# Reviewing nanobody substitutions against a Fis family transcriptional regulator

The target is a Fis family transcriptional regulator from Cyanobacteriota, possibly a single domain of it.

Target sequence: MEPVSLIVTALTAGAVAAAKDTAEKGVKDTYQGLKTLIKRKFANDALAQAMVEAKPEDIKKAEGLLKDKIVEAGVDKDNEITKLAQDLLDKLQEQPGGQQIITQNISNVKYAATSGTGNASISGITEHGTSKDD

Starting nanobody, numbered sequentially along the chain: QVQLQESGGGLVQPGGSLRLSCAASGSIESILGMGWYRQPPGKQREWVATIFKGGPILYADSVKGRFAISRDNAKNTVYLQMNDLKPEDTAVYYCNAYEKNGESWGQGTQVTVSS

All structures and effects on binding described here are computational judgments from modelling the interface, not measurements.

## N101G

N101G, in the nanobody's CDR3, is predicted to strengthen binding greatly. The asparagine has no consistent contact with the target, whereas the glycine hydrogen-bonds through its backbone to target D68. Neighbouring K100 gives up its salt bridge to that same aspartate. Glycine allows backbone angles that other residues resist, which may let the loop present its main chain to D68. This mutant becomes the parent.

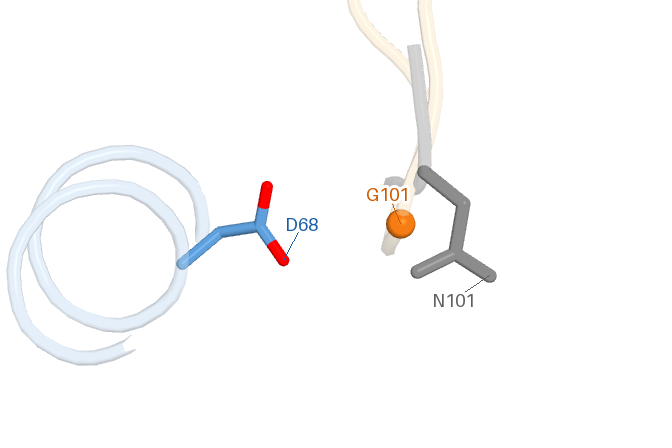
N101G beside target D68, with the old side chain in gray, the new one in orange and target residues in blue. In every panel, a dashed line is a polar contact in that particular model; a bond that most other predictions lack is treated as absent in the text.

## P56L

With P56L in CDR2, the modelled interaction gets weaker. The proline rests against target D58 and K61, and the leucine reaches the same residues, so the contacts alone do not explain the loss. Proline's ring restrains the backbone, and that may matter more here than extra hydrophobic surface. The parent keeps P56.

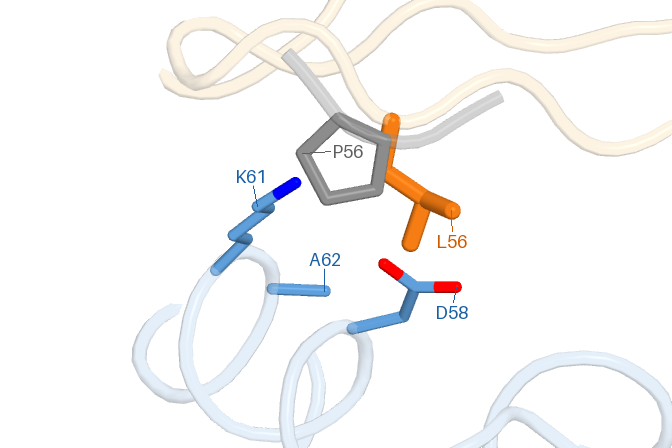
P56L with target D58, K61 and A62.

## T50V

T50V, also in CDR2, scores far below the parent and is dropped. The threonine lies against target L47, but the valine mutant has no reliably modelled binding position. Valine is nearly the same shape, with a methyl replacing the hydroxyl, and would seem a natural partner for leucine. The hydroxyl may instead support the nanobody's own local structure, although the target contacts cannot show this.

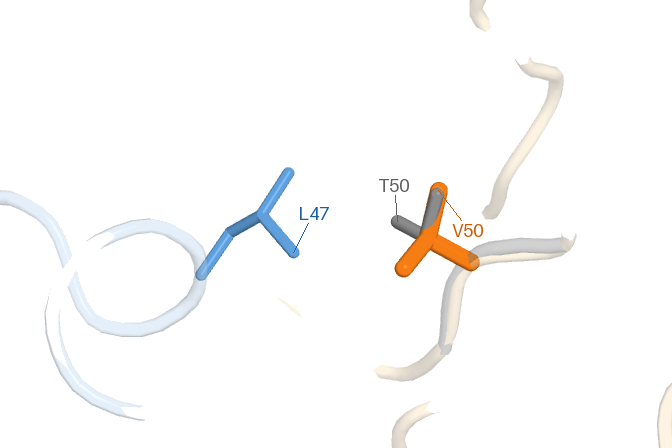
T50V laid onto the parent's pose, with target L47.

## G54W

Predicted binding is sharply reduced by G54W in CDR2, so the glycine stays. In the parent it only grazes target K61, and with tryptophan the complex cannot be modelled with confidence. A large indole may crowd this edge of the interface, or the CDR2 turn may depend on a backbone shape that glycine adopts most easily.

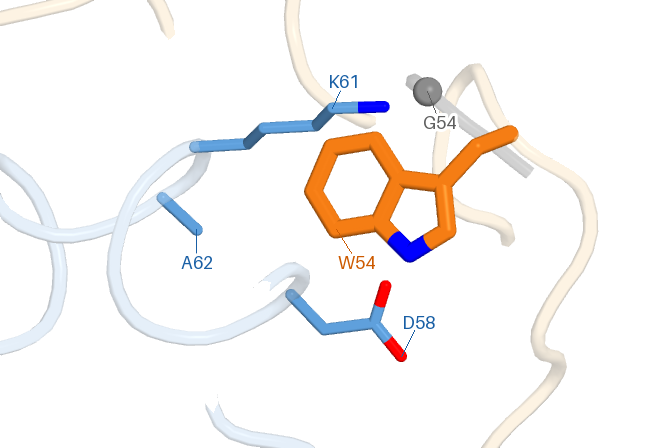
G54W with target D58, K61 and A62.

## E99Q

E99Q in CDR3 leaves predicted binding essentially unchanged. Glutamate and glutamine both make only marginal contact with target D68, though the nanobody's position shifts. Removing a negative charge near an aspartate might seem useful, but this side chain is probably too peripheral for it to count. The parent retains E99.

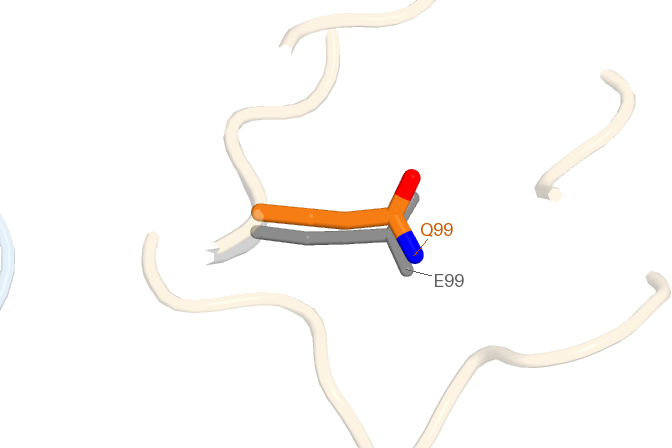
Close-up of the E99Q substitution.

## G54V

G54V is predicted to be very harmful and is not kept. The valine, like the glycine, just brushes target K61, but the nanobody moves and its G101 loses the backbone hydrogen bond to target D68. Since a far smaller side chain than tryptophan is also costly, backbone strain in the CDR2 turn looks a likelier cause than bulk alone. The disturbance reaches a contact made by a different loop.

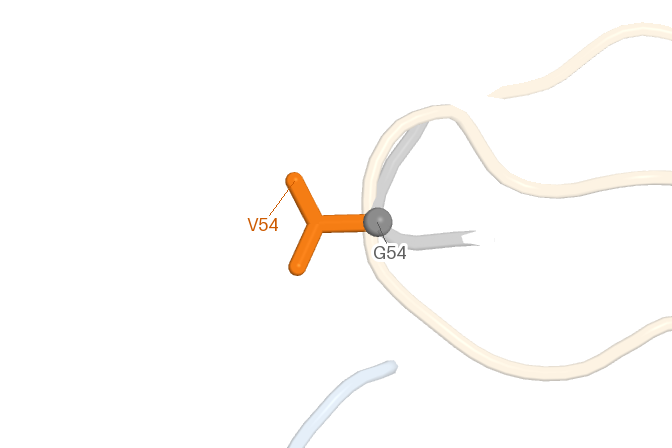
G54V, with the parent laid onto the mutant's pose.

## P56D/Y98H

Combining P56D in CDR2 with Y98H in CDR3 makes the modelled interaction much weaker. D56 stays against target K61 and forms a salt bridge with it, but also brings a negative charge close to target D58. The parent's Y98 spans target L47, L65 and K69, while the smaller, more polar histidine keeps only L65 and adds a hydrogen bond to D68. The pose shifts as well.

Charge repulsion and lost hydrophobic contact could each outweigh the new polar bonds, and their shares cannot be separated. Neither substitution is carried forward.

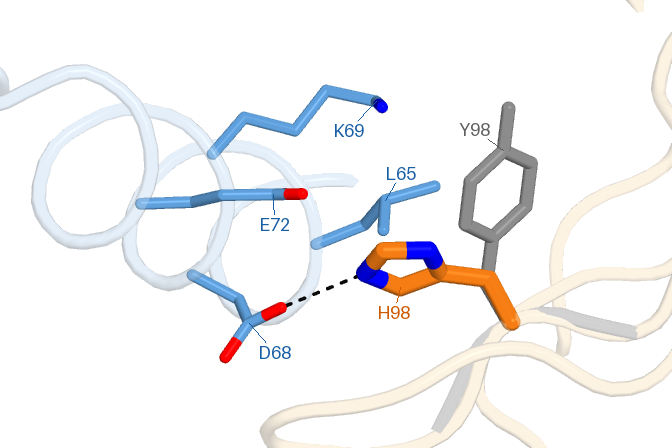
Y98H with target L65, D68, K69 and E72, the parent laid onto the mutant's pose.

## L32F/Y98D

L32F in CDR1, together with Y98D, scores far below the parent. Both original side chains touch target L65, and the double mutant has no dependable pose from which to read new contacts. Aspartate replaces an aromatic ring with a charge beside target leucines, which is plausibly costly, but the bulkier phenylalanine may contribute too. The pair is set aside.

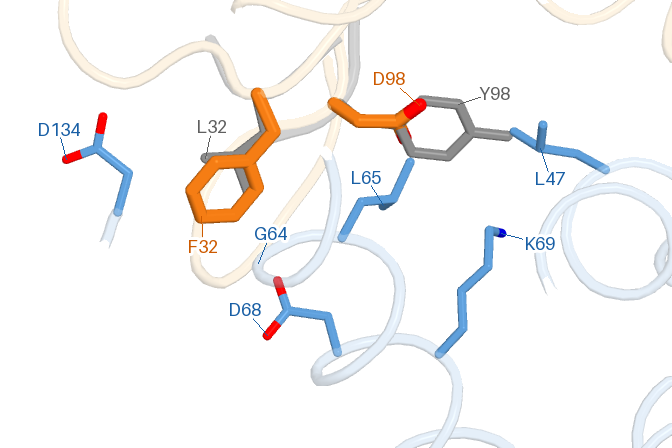
L32F/Y98D with target L47, G64, L65, D68, K69 and D134.

## G54N/Y98F

G54N/Y98F is predicted to weaken binding, and the parent stands. N54 makes fuller contact with target K61 than the glycine does, but F98 holds only target L65, losing L47 and K69 as the nanobody shifts. The loss is milder than with valine or tryptophan at 54, perhaps because asparagine is better at adopting glycine-like turns. With both substitutions present, it cannot be assigned to the missing tyrosine hydroxyl.

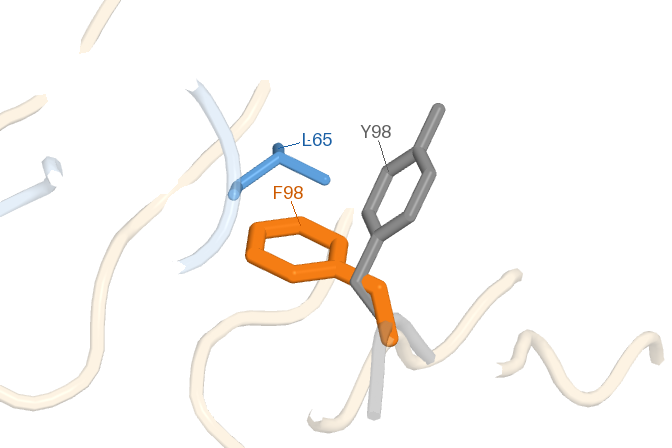
Y98F with target L65, the parent laid onto the mutant's pose.

## P56M/G101K

Predicted binding is greatly reduced for P56M/G101K, which is discarded. M56 keeps contact with target D58 but loses K61. K101 finds no lasting partner, despite a charge that could complement target D68, and the glycine's backbone hydrogen bond disappears. Elsewhere, the nanobody's T50 leaves target L47 and its Y98 leaves target K69. Both substitutions remove residues with unusual backbone preferences, so either could be unsettling the fit.

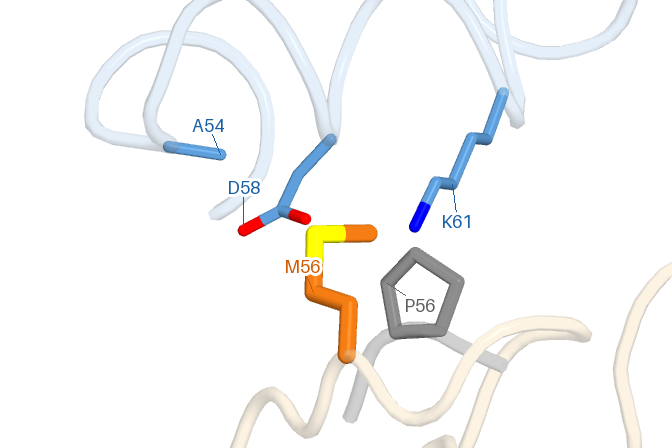
P56M with target A54, D58 and K61.

## L58V

The modelled interaction becomes much weaker with L58V in CDR2. The leucine sits against A50 and M51 on a target helix, while the valine mutant settles into no convincing binding position. Valine is still hydrophobic, but it is shorter and branches closer to the backbone, so it probably cannot fill the same space. L58 is retained.

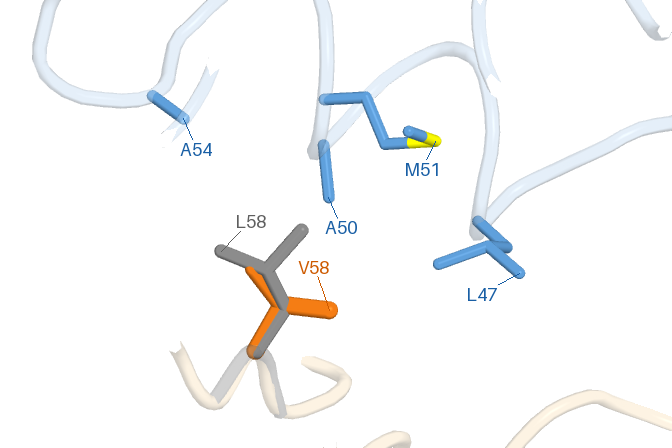
L58V laid onto the parent's pose, with target L47, A50, M51 and A54.

## T50P

T50P is predicted to weaken binding severely and is dropped. As with valine, the mutant cannot be placed reliably, so nothing can be said about what replaces the threonine's contact with target L47. Proline removes a backbone hydrogen-bond donor and may distort the strand here. Both replacements also lack the hydroxyl, consistent with a need for threonine's particular combination of shape and polarity.

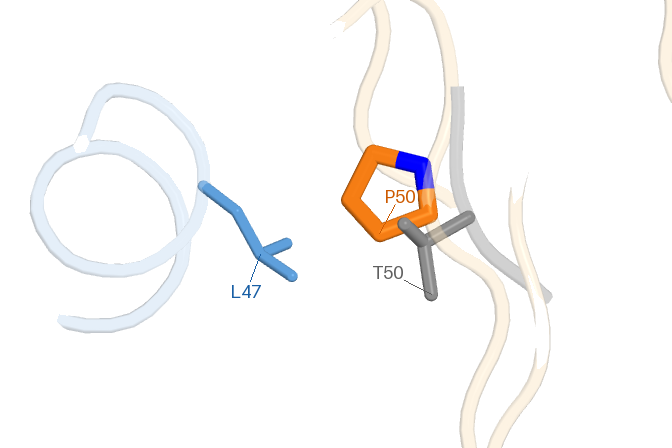
T50P laid onto the parent's pose, with target L47.

## G101H

G101H scores below the parent, which keeps its glycine. The histidine makes no steady target contact, the backbone hydrogen bond to target D68 is lost, and the nanobody's Y98 no longer touches target K69. Asparagine, lysine and histidine all fail to engage from this position, supporting the inference that its value lies in the backbone geometry glycine permits.

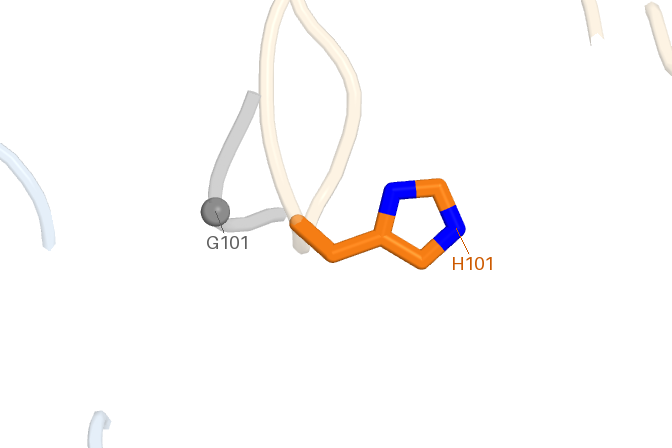
G101H, with the parent laid onto the mutant's pose.

## P56N

P56N is predicted to be harmful. The asparagine preserves the proline's contacts with target D58 and K61 and even adds a hydrogen bond to the D58 backbone, so the contacts do not account for the result. A hydrophobic and a polar replacement each fall short on their own, which suggests that proline's ring shape or rigidity is what counts. P56 stays.

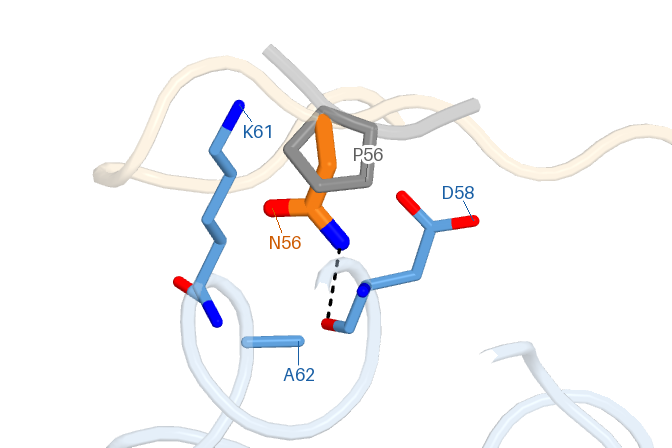
P56N with target D58, K61 and A62.

## K100P/G102I

With K100P/G102I in CDR3, predicted binding is improved. Position 100 only skims target D68 as either lysine or proline, and position 102 has no persistent target contact as glycine or isoleucine. The visible gain is nearby, where the nanobody's E103 forms a salt bridge with target K69.

Proline and isoleucine both restrict the backbone and may steady the loop on either side of G101, although neither can be credited alone. The double mutant becomes the parent.

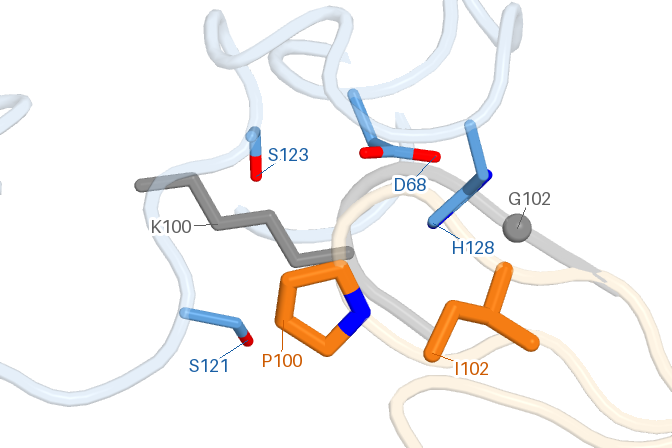
K100P/G102I with target D68, S121, S123 and H128, the previous parent laid onto the mutant's pose.

## L32F

On its own, L32F makes the modelled interaction weaker and is not adopted. The phenylalanine touches target L65 as the leucine does, and the nanobody's G54 gains a backbone hydrogen bond to target K61. However, its T50 loses target L47, and its Y98 loses both a hydrogen bond and close contact with target K69. The larger ring seems to improve one part of the fit at the expense of others.

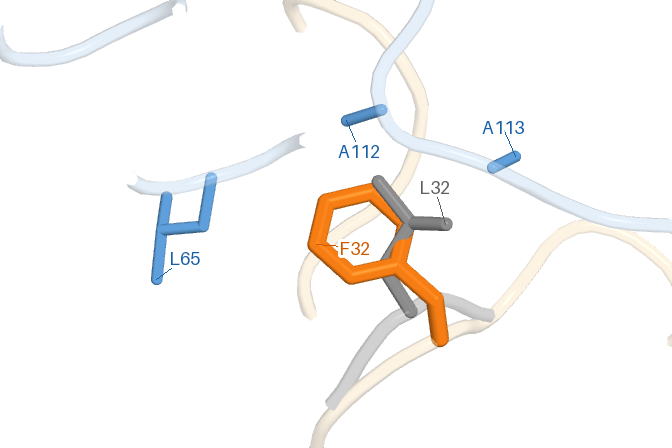
L32F with target L65, A112 and A113, the parent laid onto the mutant's pose.

## I31L

I31L in CDR1 is predicted to be helpful, and this mutant becomes the parent. Neither isoleucine nor leucine contacts the target consistently. The nanobody also lets go of target K69, losing the E103 salt bridge along with the hydrogen bond and close contact from Y98. The contacts therefore do not explain the gain, which may come from how CDR1 packs internally. The K69 interactions appear dispensable in this background.

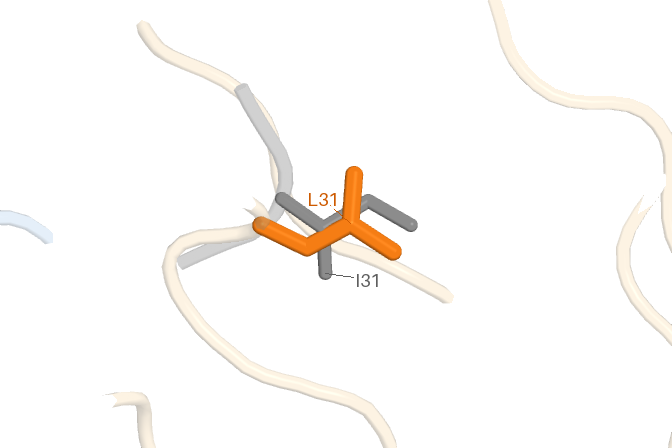
I31L, with the previous parent laid onto the mutant's pose.

## Y98W

Y98W in CDR3 is predicted to weaken binding, so the tyrosine remains. In this parent it touches target L47 and L65, whereas tryptophan keeps only L65 and the nanobody shifts. The mutants carrying histidine or phenylalanine here also lose L47, albeit alongside other substitutions. Tyrosine's length and shape seem better suited to spanning the two leucines than those of the other rings.

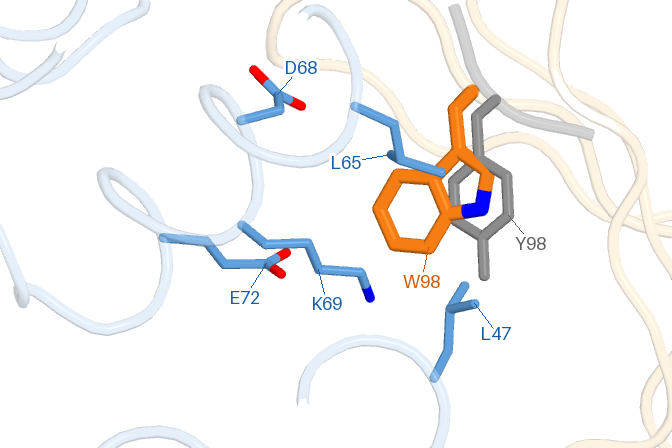
Y98W with target L47, L65, D68, K69 and E72.

## The final design and what the target wants

The best design carries I31L/K100P/N101G/G102I. It scores far above the starting nanobody, and its interface is modelled with confidence.

Final sequence: QVQLQESGGGLVQPGGSLRLSCAASGSIESLLGMGWYRQPPGKQREWVATIFKGGPILYADSVKGRFAISRDNAKNTVYLQMNDLKPEDTAVYYCNAYEPGIESWGQGTQVTVSS

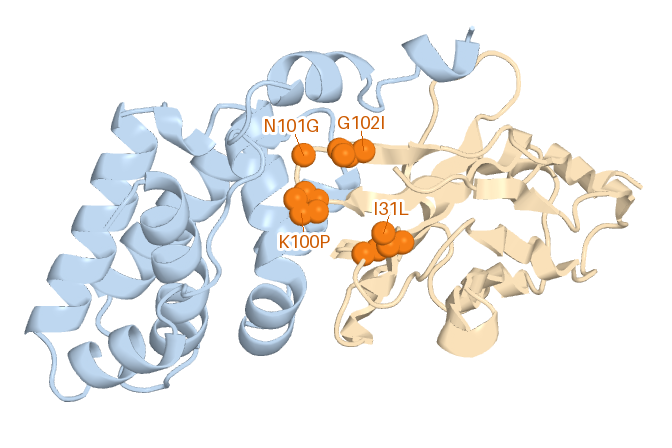
The final complex, with the target in pale blue, the nanobody in pale orange and the side chains that differ from the start as orange spheres.

The predictions favor a closely fitted, largely hydrophobic surface against the target's helices. The nanobody's framework W47 covers target A46, L47 and A50, and its F52 covers M51, A62 and L65. Neither is substituted here, so their importance is inferred from contacts alone. Around them, the preferred binder residues are leucine at 32 against target G64 and L65, threonine at 50 against L47, leucine at 58 against A50 and M51, and tyrosine at 98 across L47 and L65.

At the charged edges, the predictions favor backbone shape over added polar side chains. Keep proline at binder position 56 beside target D58 and K61, glycine at 54, and glycine at 101 for the main-chain hydrogen bond to target D68. The P100/I102 pair and L31 improve predicted binding with little or no direct contact, while position 99 tolerates glutamine.

Avoid shortening the nanobody's L58, enlarging L32, replacing Y98 or adding side chains at 54 and 101, and do not assume that a swap as conservative as T50V is safe. A new hydrogen bond or salt bridge is not enough reason to keep a substitution, since several mutants gain one while their predicted binding falls.